Client: Which surface of the target does this binder cover?

Consultant: A helical face of a plasmid stabilization protein from Hyphomicrobiales, with a greasy middle between a basic end and an acidic end. Structures and changes in binding alike are computed here, and none is measured.

Client: The target sequence is MAAVVYSKRARADMLDLWLWIAEKNGPPIADTVIDRIEQRISSLERHPQMGPKRPDIARGARILVIERWLVLYTCDSDDVRIVRVIDGASDLRDIGWEE

The starting design, a 94-residue minibinder, is EKERKRKRKIRKLLKKLIRKLRKAVKKKGSDDEDEDFDFDDADLKSLDKETLAKLAKFIEKVKDRMSTSEIMELLVMLWDIIRMMREINREKQQ

A model of the two together, with the target as the first chain:
Amino acid sequence: MAAVVYSKRARADMLDLWLWIAEKNGPPIADTVIDRIEQRISSLERHPQMGPKRPDIARGARILVIERWLVLYTCDSDDVRIVRVIDGASDLRDIGWEE
Amino acid sequence: EKERKRKRKIRKLLKKLIRKLRKAVKKKGSDDEDEDFDFDDADLKSLDKETLAKLAKFIEKVKDRMSTSEIMELLVMLWDIIRMMREINREKQQ
């Protein structure tokens, strides 16, 4: 099984997402949504290559679509690194990779 | 019990985060626009998610006075606290 690690930027993205949902819907709903996202990301432990390659974003980039959110990650020899977790309406050309 | 221990750990981390935030804001040397970080002991004892949202808004407000590295550290600490609170809530529901 692959190890899944979140980058510092991905963890900050998760905070931003939680705060946004909590402001609109309250903390219990935000917890539920984040739990669902984290569970879907954890499936990369068993299936690290399930997200399609996106070399247009960055070399080695893959994308996993979860509901309305996009998870940008890399997969290298059983290491899955979550780089970004962003709103699906985001302009991918403006997304900082590794930052 | 175990919930009480976790809440005490969360309060310790929250105090550490606030201390780091105050040092970062003070270190930039802005005195006249530096609003005192108005976060009292009652906010610390309440340990609720509104308090954490208040901290996040304050970090956003003063982000121009901190380096990207400092901001990232504070946000990651805040996320860790929220994750620990989510864990407590999960144990209550299930």

The first trial puts glutamine in place of the binder's Glu50, on helix 3, which has no steady target contact. Is the variant predicted to bind worse than the parent sequence?

Consultant: No, it comes out equivalent, and the parent stays. Gln50 only grazes the target's Pro27, so the charge here seems to matter little.

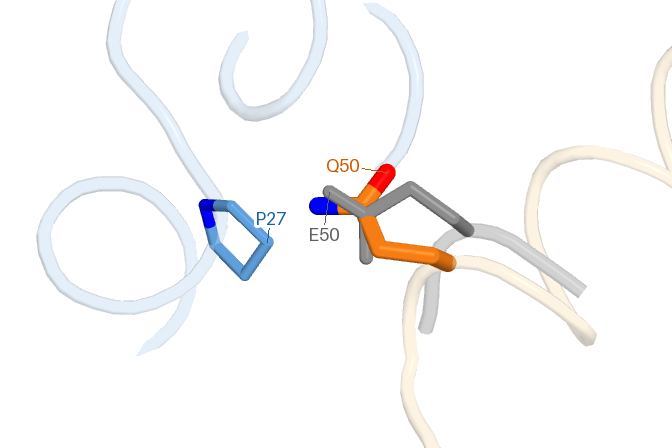
Glutamine in place of Glu50 near the target's Pro27, with the old side chain gray, the new one orange and target residues blue. Dashes in these pictures mark polar contacts in a single prediction; the text goes by what most predictions agree on, which may be fewer bonds.

Client: On helix 4, take glutamine in place of Met72, glutamate in place of Val76 and lysine in place of Arg86. Met72 rests on the target's Lys8, Arg9 and Ala12, and Val76 on Lys8 and Arg11. Arg86 lies against Ile34 and Asp31 and forms salt bridges with Asp31, Asp35 and Glu38. Would predicted binding be worse or better?

Consultant: Far worse, with no reliable placement on the target. Polar replacements may spoil the packing, and lysine offers fewer hydrogen bonds than arginine, but these effects can't be separated.

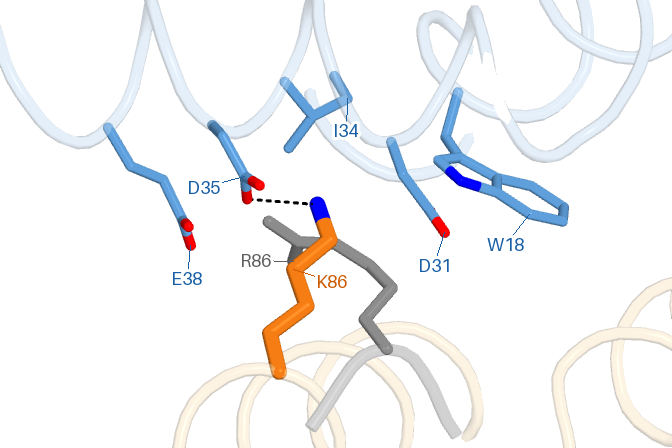
Lysine in place of Arg86, with the target's Trp18, Asp31, Ile34, Asp35 and Glu38.

Client: Next come methionine in place of Leu75, proline in place of Trp79 and again lysine in place of Arg86. Leu75 touches the target's Leu15, while Trp79 covers Arg11, Met14, Leu15, Trp18 and Ile34. Does the modelled hold change?

Consultant: Yes, it weakens greatly, and no convincing complex emerges. Proline is a suspect, since it removes a broad ring and disrupts helices, but it isn't tested alone.

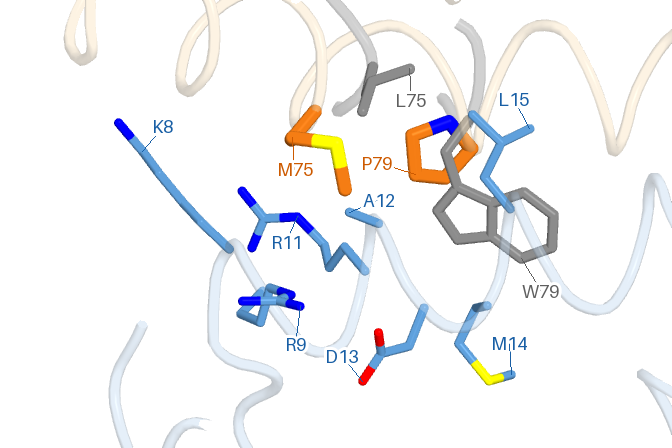
Proline in place of Trp79 and methionine in place of Leu75, laid onto the parent's pose by the target's Arg11, Met14 and Leu15.

Client: Consider tyrosine in place of Lys49, phenylalanine in place of Arg86 and asparagine in place of Arg90. Lys49, on helix 3, touches the target's Trp18 and Pro27 and pairs with Asp31. Arg90, like Arg86, pairs with Asp35. Would the predictions prefer this variant?

Consultant: No, they strongly prefer the parent, and the variant's position is uncertain. Each edit removes a positive charge facing the acidic patch, a plausible shared cause.

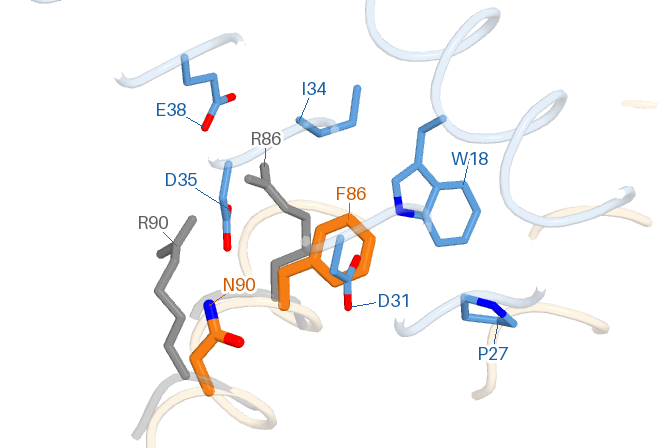
Phenylalanine in place of Arg86 and asparagine in place of Arg90, laid onto the parent's pose by the target's Asp31, Asp35 and Glu38.

Client: Would glutamine in place of Leu75, isoleucine in place of Trp79 and lysine in place of Arg90 improve our hit? The old residues meet the target's Leu15, the patch around Met14, and Asp35, respectively.

Consultant: No, it's a large predicted setback, without a dependable binding geometry. A polar amide and a smaller side chain probably cover the greasy middle poorly, though no single edit can be blamed.

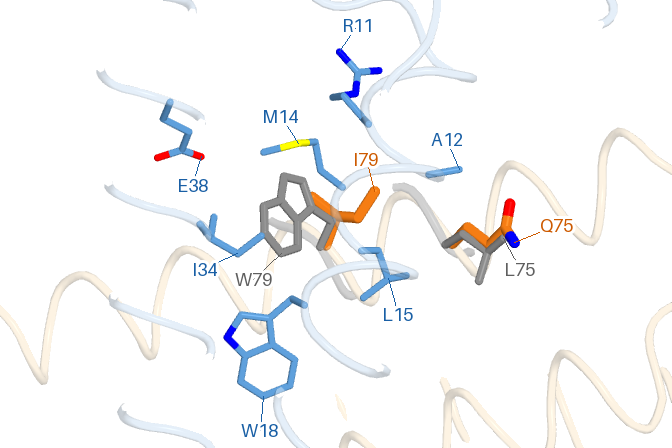
Isoleucine in place of Trp79 and glutamine in place of Leu75, with the target's Arg11, Met14, Leu15, Trp18 and Ile34.

Client: Take just phenylalanine in place of Trp79, whose ring spans the target from Arg11 to Ile34. Is that expected to bind worse than the parent sequence?

Consultant: Yes, far worse, and it finds no clear seat. Phenylalanine is aromatic but smaller, so with these neighbors it may leave the patch underfilled.

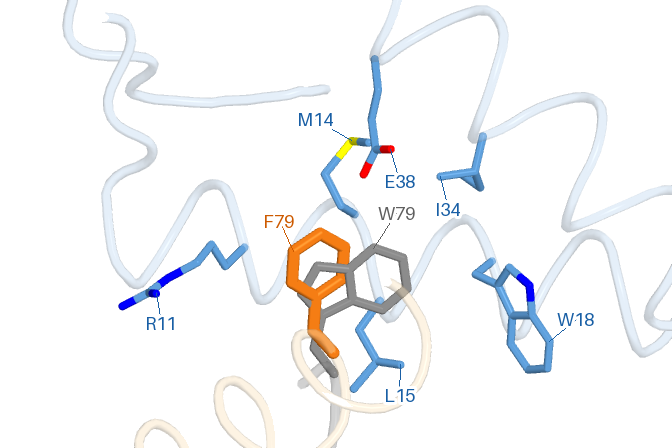
Phenylalanine in place of Trp79, with the target's Arg11, Met14, Leu15, Trp18 and Ile34.

Client: Now combine phenylalanine in place of Trp79, methionine in place of Leu75 and glycine in place of Lys49. That alters both residues over the target's Leu15 and the one meeting Trp18, Pro27 and Asp31. Hypothetically, worse or better?

Consultant: Better, by prediction, and this becomes the parent sequence. Phe79 sits on the target's Arg11, Met14 and Leu15, Met75 reaches Ala12 as well as Leu15, and Gly49 just brushes Trp18 and Pro27. The binder's Glu50, Ala53 and Lys57 gain contact with Pro27, Trp18 and Leu19, respectively, while both Lys49's and Arg86's salt bridges to Asp31 disappear.

Phenylalanine alone fares badly, so its company matters. Glycine may let helix 3 settle closer, and flexible methionine may fill space beside the smaller ring, but neither contribution is isolated.

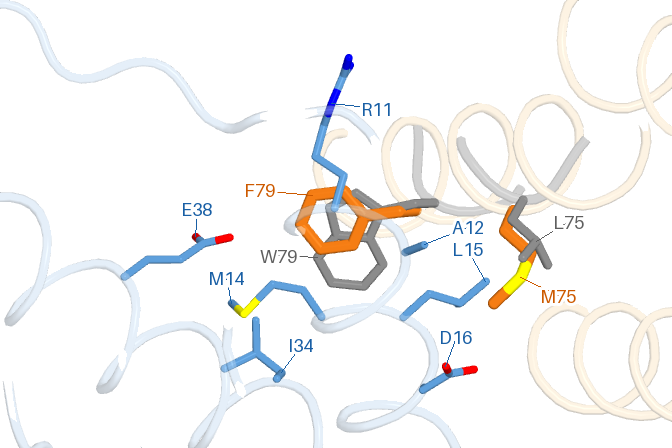
Phenylalanine in place of Trp79 and methionine in place of Leu75, with the target's Arg11, Ala12, Met14 and Leu15.

Client: With proline in place of Val76, which leans on the target's Lys8 and Arg11, does the binder hold on any differently?

Consultant: Yes, its predicted hold is much weaker, with no trustworthy docking. Proline lacks a backbone amide hydrogen and probably distorts helix 4 in the middle of the interface.

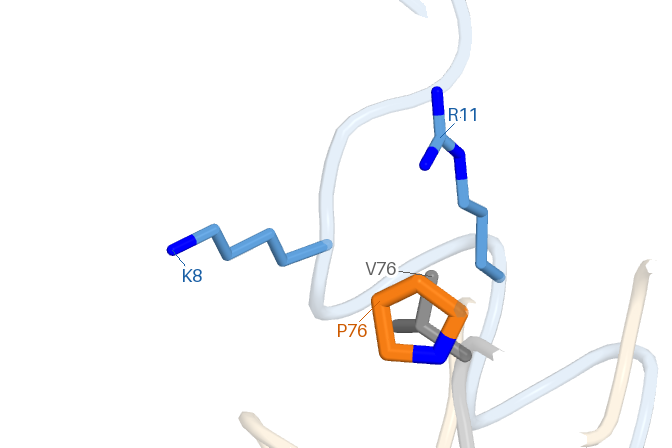
Proline in place of Val76, with the target's Lys8 and Arg11.

Client: Would leucine in place of Phe79, the ring on the target's Arg11, Met14 and Leu15, be preferred?

Consultant: No, the parent is predicted to bind far better, and the variant has no settled position. Leucine is greasy too, so the patch seems to need a broad, flat ring as well.

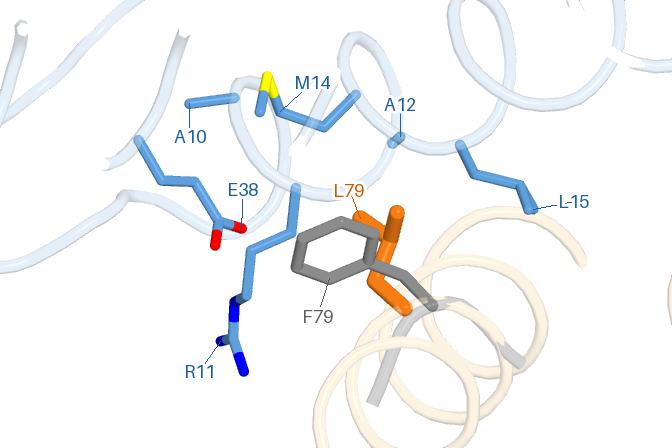
Leucine in place of Phe79, laid onto the parent's pose by the target's Arg11, Met14 and Leu15.

Client: Arg86 now lies on the target's Asp31 and Ile34 and pairs with Asp35 and Glu38. Would glutamine in place of Arg86 be an improvement?

Consultant: No, a major computed setback that leaves the complex poorly defined. Glutamine is shorter and neutral, and this single edit suggests that the salt bridges anchor the binder.

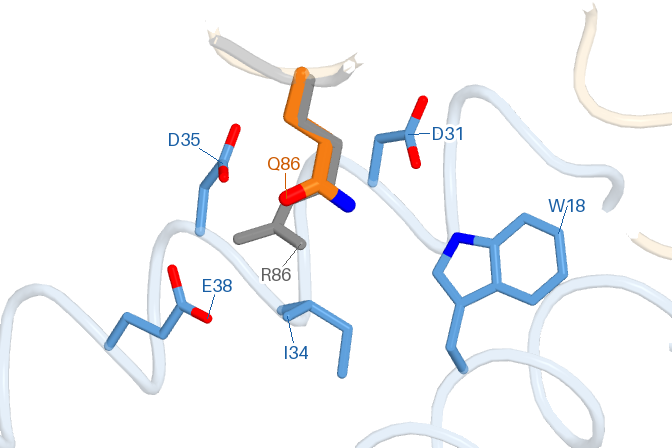
Glutamine in place of Arg86, laid onto the parent's pose by the target's Asp31, Ile34, Asp35 and Glu38.

Client: What about leucine in place of Ile59, on helix 3, with no lasting target contact? Is it predicted to bind worse?

Consultant: No, better, and it becomes the parent sequence. Leu59 doesn't touch the target either. Phe79 gains the target's Ile34, while Lys57 stops packing against Leu19 and Glu23 but has a salt bridge to the latter. The contacts don't clearly explain the gain, though leucine suits helices better and may adjust the binder's own packing.

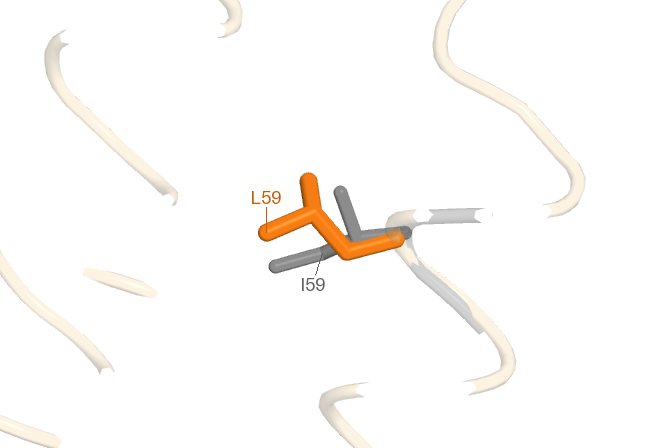
Leucine in place of Ile59, with no target residue near enough to draw.

Client: Phe79 now covers the target's Arg11, Met14, Leu15 and Ile34. Would aspartate in place of Phe79 make binding worse or better?

Consultant: Far worse in the prediction, with no credible bound arrangement. Even with Arg11 nearby, a short, charged side chain is probably costly to bury among those hydrophobic residues.

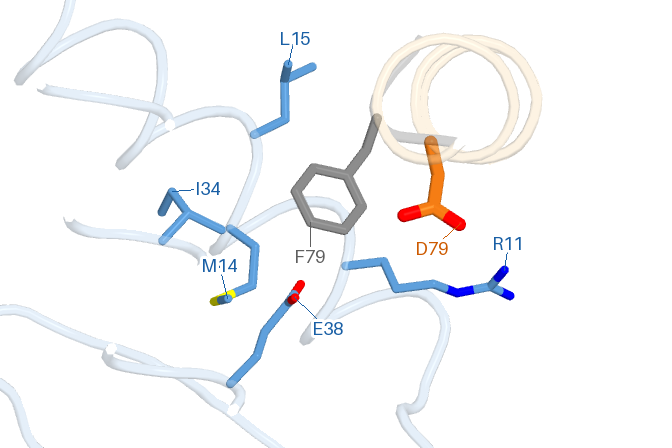
Aspartate in place of Phe79, laid onto the parent's pose by the target's Arg11, Met14, Leu15 and Ile34.

Client: If we put leucine in place of Gly49, which only skims the target's Trp18 and Pro27, does the hold change?

Consultant: Yes, the modelled hold drops sharply. Leu49 presses on Pro27 and Asp31, and Arg86 regains its salt bridge to Asp31, but Lys57 loses its own to Glu23. Bulk here may prop helix 3 away from the target, so new contacts needn't mean a better fit.

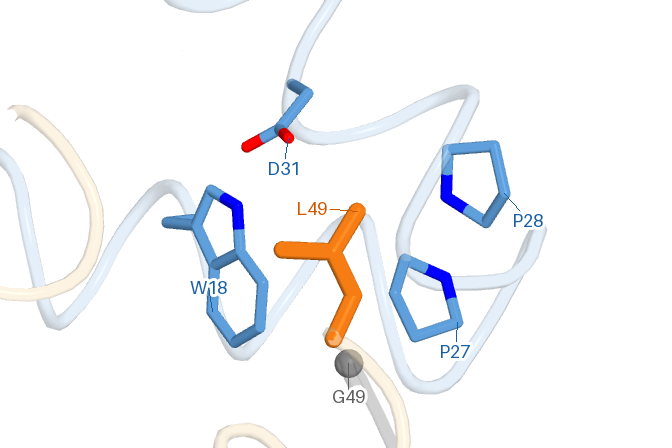
Leucine in place of Gly49, with the target's Trp18, Pro27, Pro28 and Asp31.

Client: Glu73, on helix 4, makes no regular target contact. Would aspartate in place of Glu73 be preferred?

Consultant: No, neither is predicted to bind better, so the parent stays. Asp73 forms a salt bridge with the target's Lys8, but such a pair at the rim may gain little in competition with water.

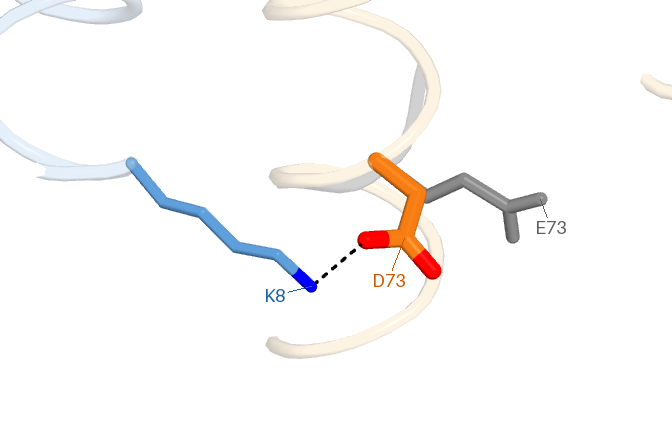
Aspartate in place of Glu73, with the target's Lys8.

Client: Take glutamine in place of Lys57, isoleucine in place of Met72 and aspartate in place of Met77. Lys57 pairs with the target's Glu23, Met72 rests on Lys8 and Arg9, and Met77 has no steady contact. Would that improve our hit?

Consultant: No, it's a large predicted setback. Gln57 touches Leu19 but forfeits the salt bridge, Ile72 keeps only Lys8, and Phe79 loses Arg11. Asp77 stays off the target and may unsettle the binder's helix. Any of the edits could contribute.

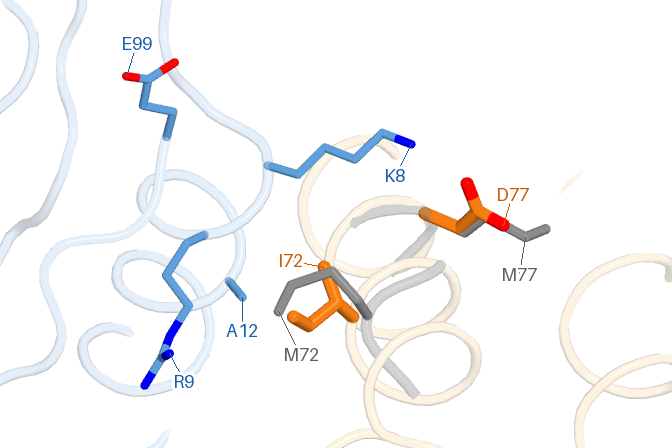
Isoleucine in place of Met72 and aspartate in place of Met77, with the target's Lys8, Arg9 and Ala12.

Client: Is threonine in place of Arg90, the partner of the target's Asp35, expected to bind worse?

Consultant: Yes, worse, though less severely than glutamine at 86. Thr90 makes no steady contact, presumably being too short and lacking the charge to engage Asp35.

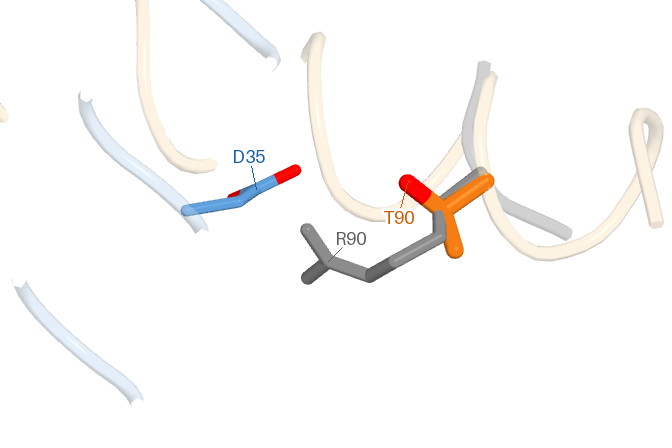
Threonine in place of Arg90, with the target's Asp35.

Client: Suppose we use glutamine in place of Glu50, phenylalanine in place of Met75 and glutamine in place of Arg86. The old residues meet the target's Pro27, its Ala12 and Leu15, and its acidic patch, respectively. Worse or better?

Consultant: Predicted to be far worse, with no firm placement. Glutamine at 86 is damaging alone in an earlier parent and could account for this, so we learn little about the other edits.

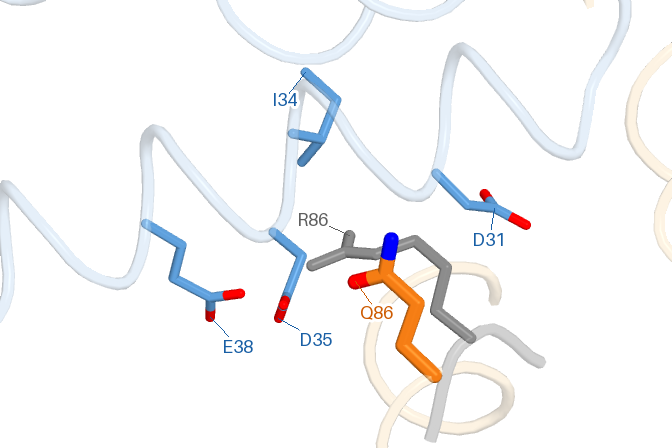
Glutamine in place of Arg86, with the target's Asp31, Ile34, Asp35 and Glu38.

Client: Which design comes out best overall?

Consultant: The one carrying Gly49, Leu59, Met75 and Phe79. It has a confidently modelled interface and is predicted to bind far better than the start. Its sequence is EKERKRKRKIRKLLKKLIRKLRKAVKKKGSDDEDEDFDFDDADLKSLDGETLAKLAKFLEKVKDRMSTSEIMELMVMLFDIIRMMREINREKQQ

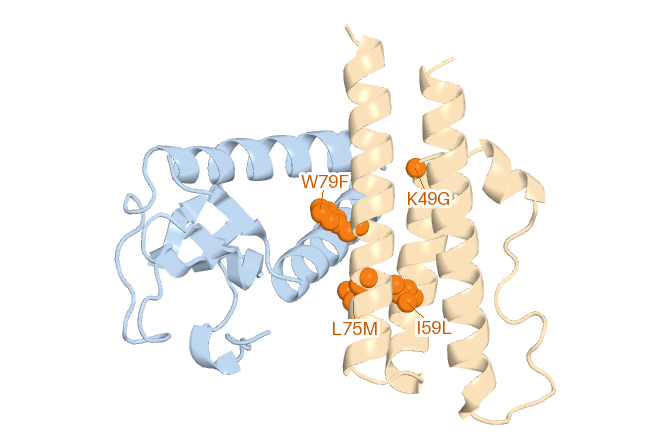
The final complex, with the target pale blue, the binder pale orange and side chains that differ from the start as orange spheres.

Client: So what does this target want from a binder?

Consultant: The predictions favor an unbroken helix 4 with an aromatic ring at 79 over the target's Met14 and Leu15, specifically phenylalanine when accompanied by Gly49 and Met75. The binder's hydrophobic Met72, Val76, Leu78 and Ile82 extend that cover from the target's Lys8 to Trp18. They also favor arginine at 86 and, less strongly, at 90, facing the acidic patch around Asp35. The binder's Asp80 and Lys57 add salt bridges to Arg11 and Glu23, though neither is tested alone.

On helix 3, small Gly49, Ala53 and Ala56 lie along the target's Pro27, Trp18 and Leu19, with leucine favored at 59, away from the interface. The predictions argue against proline within helix 4, leucine or aspartate at 79, leucine at 49, and neutral replacements for either arginine.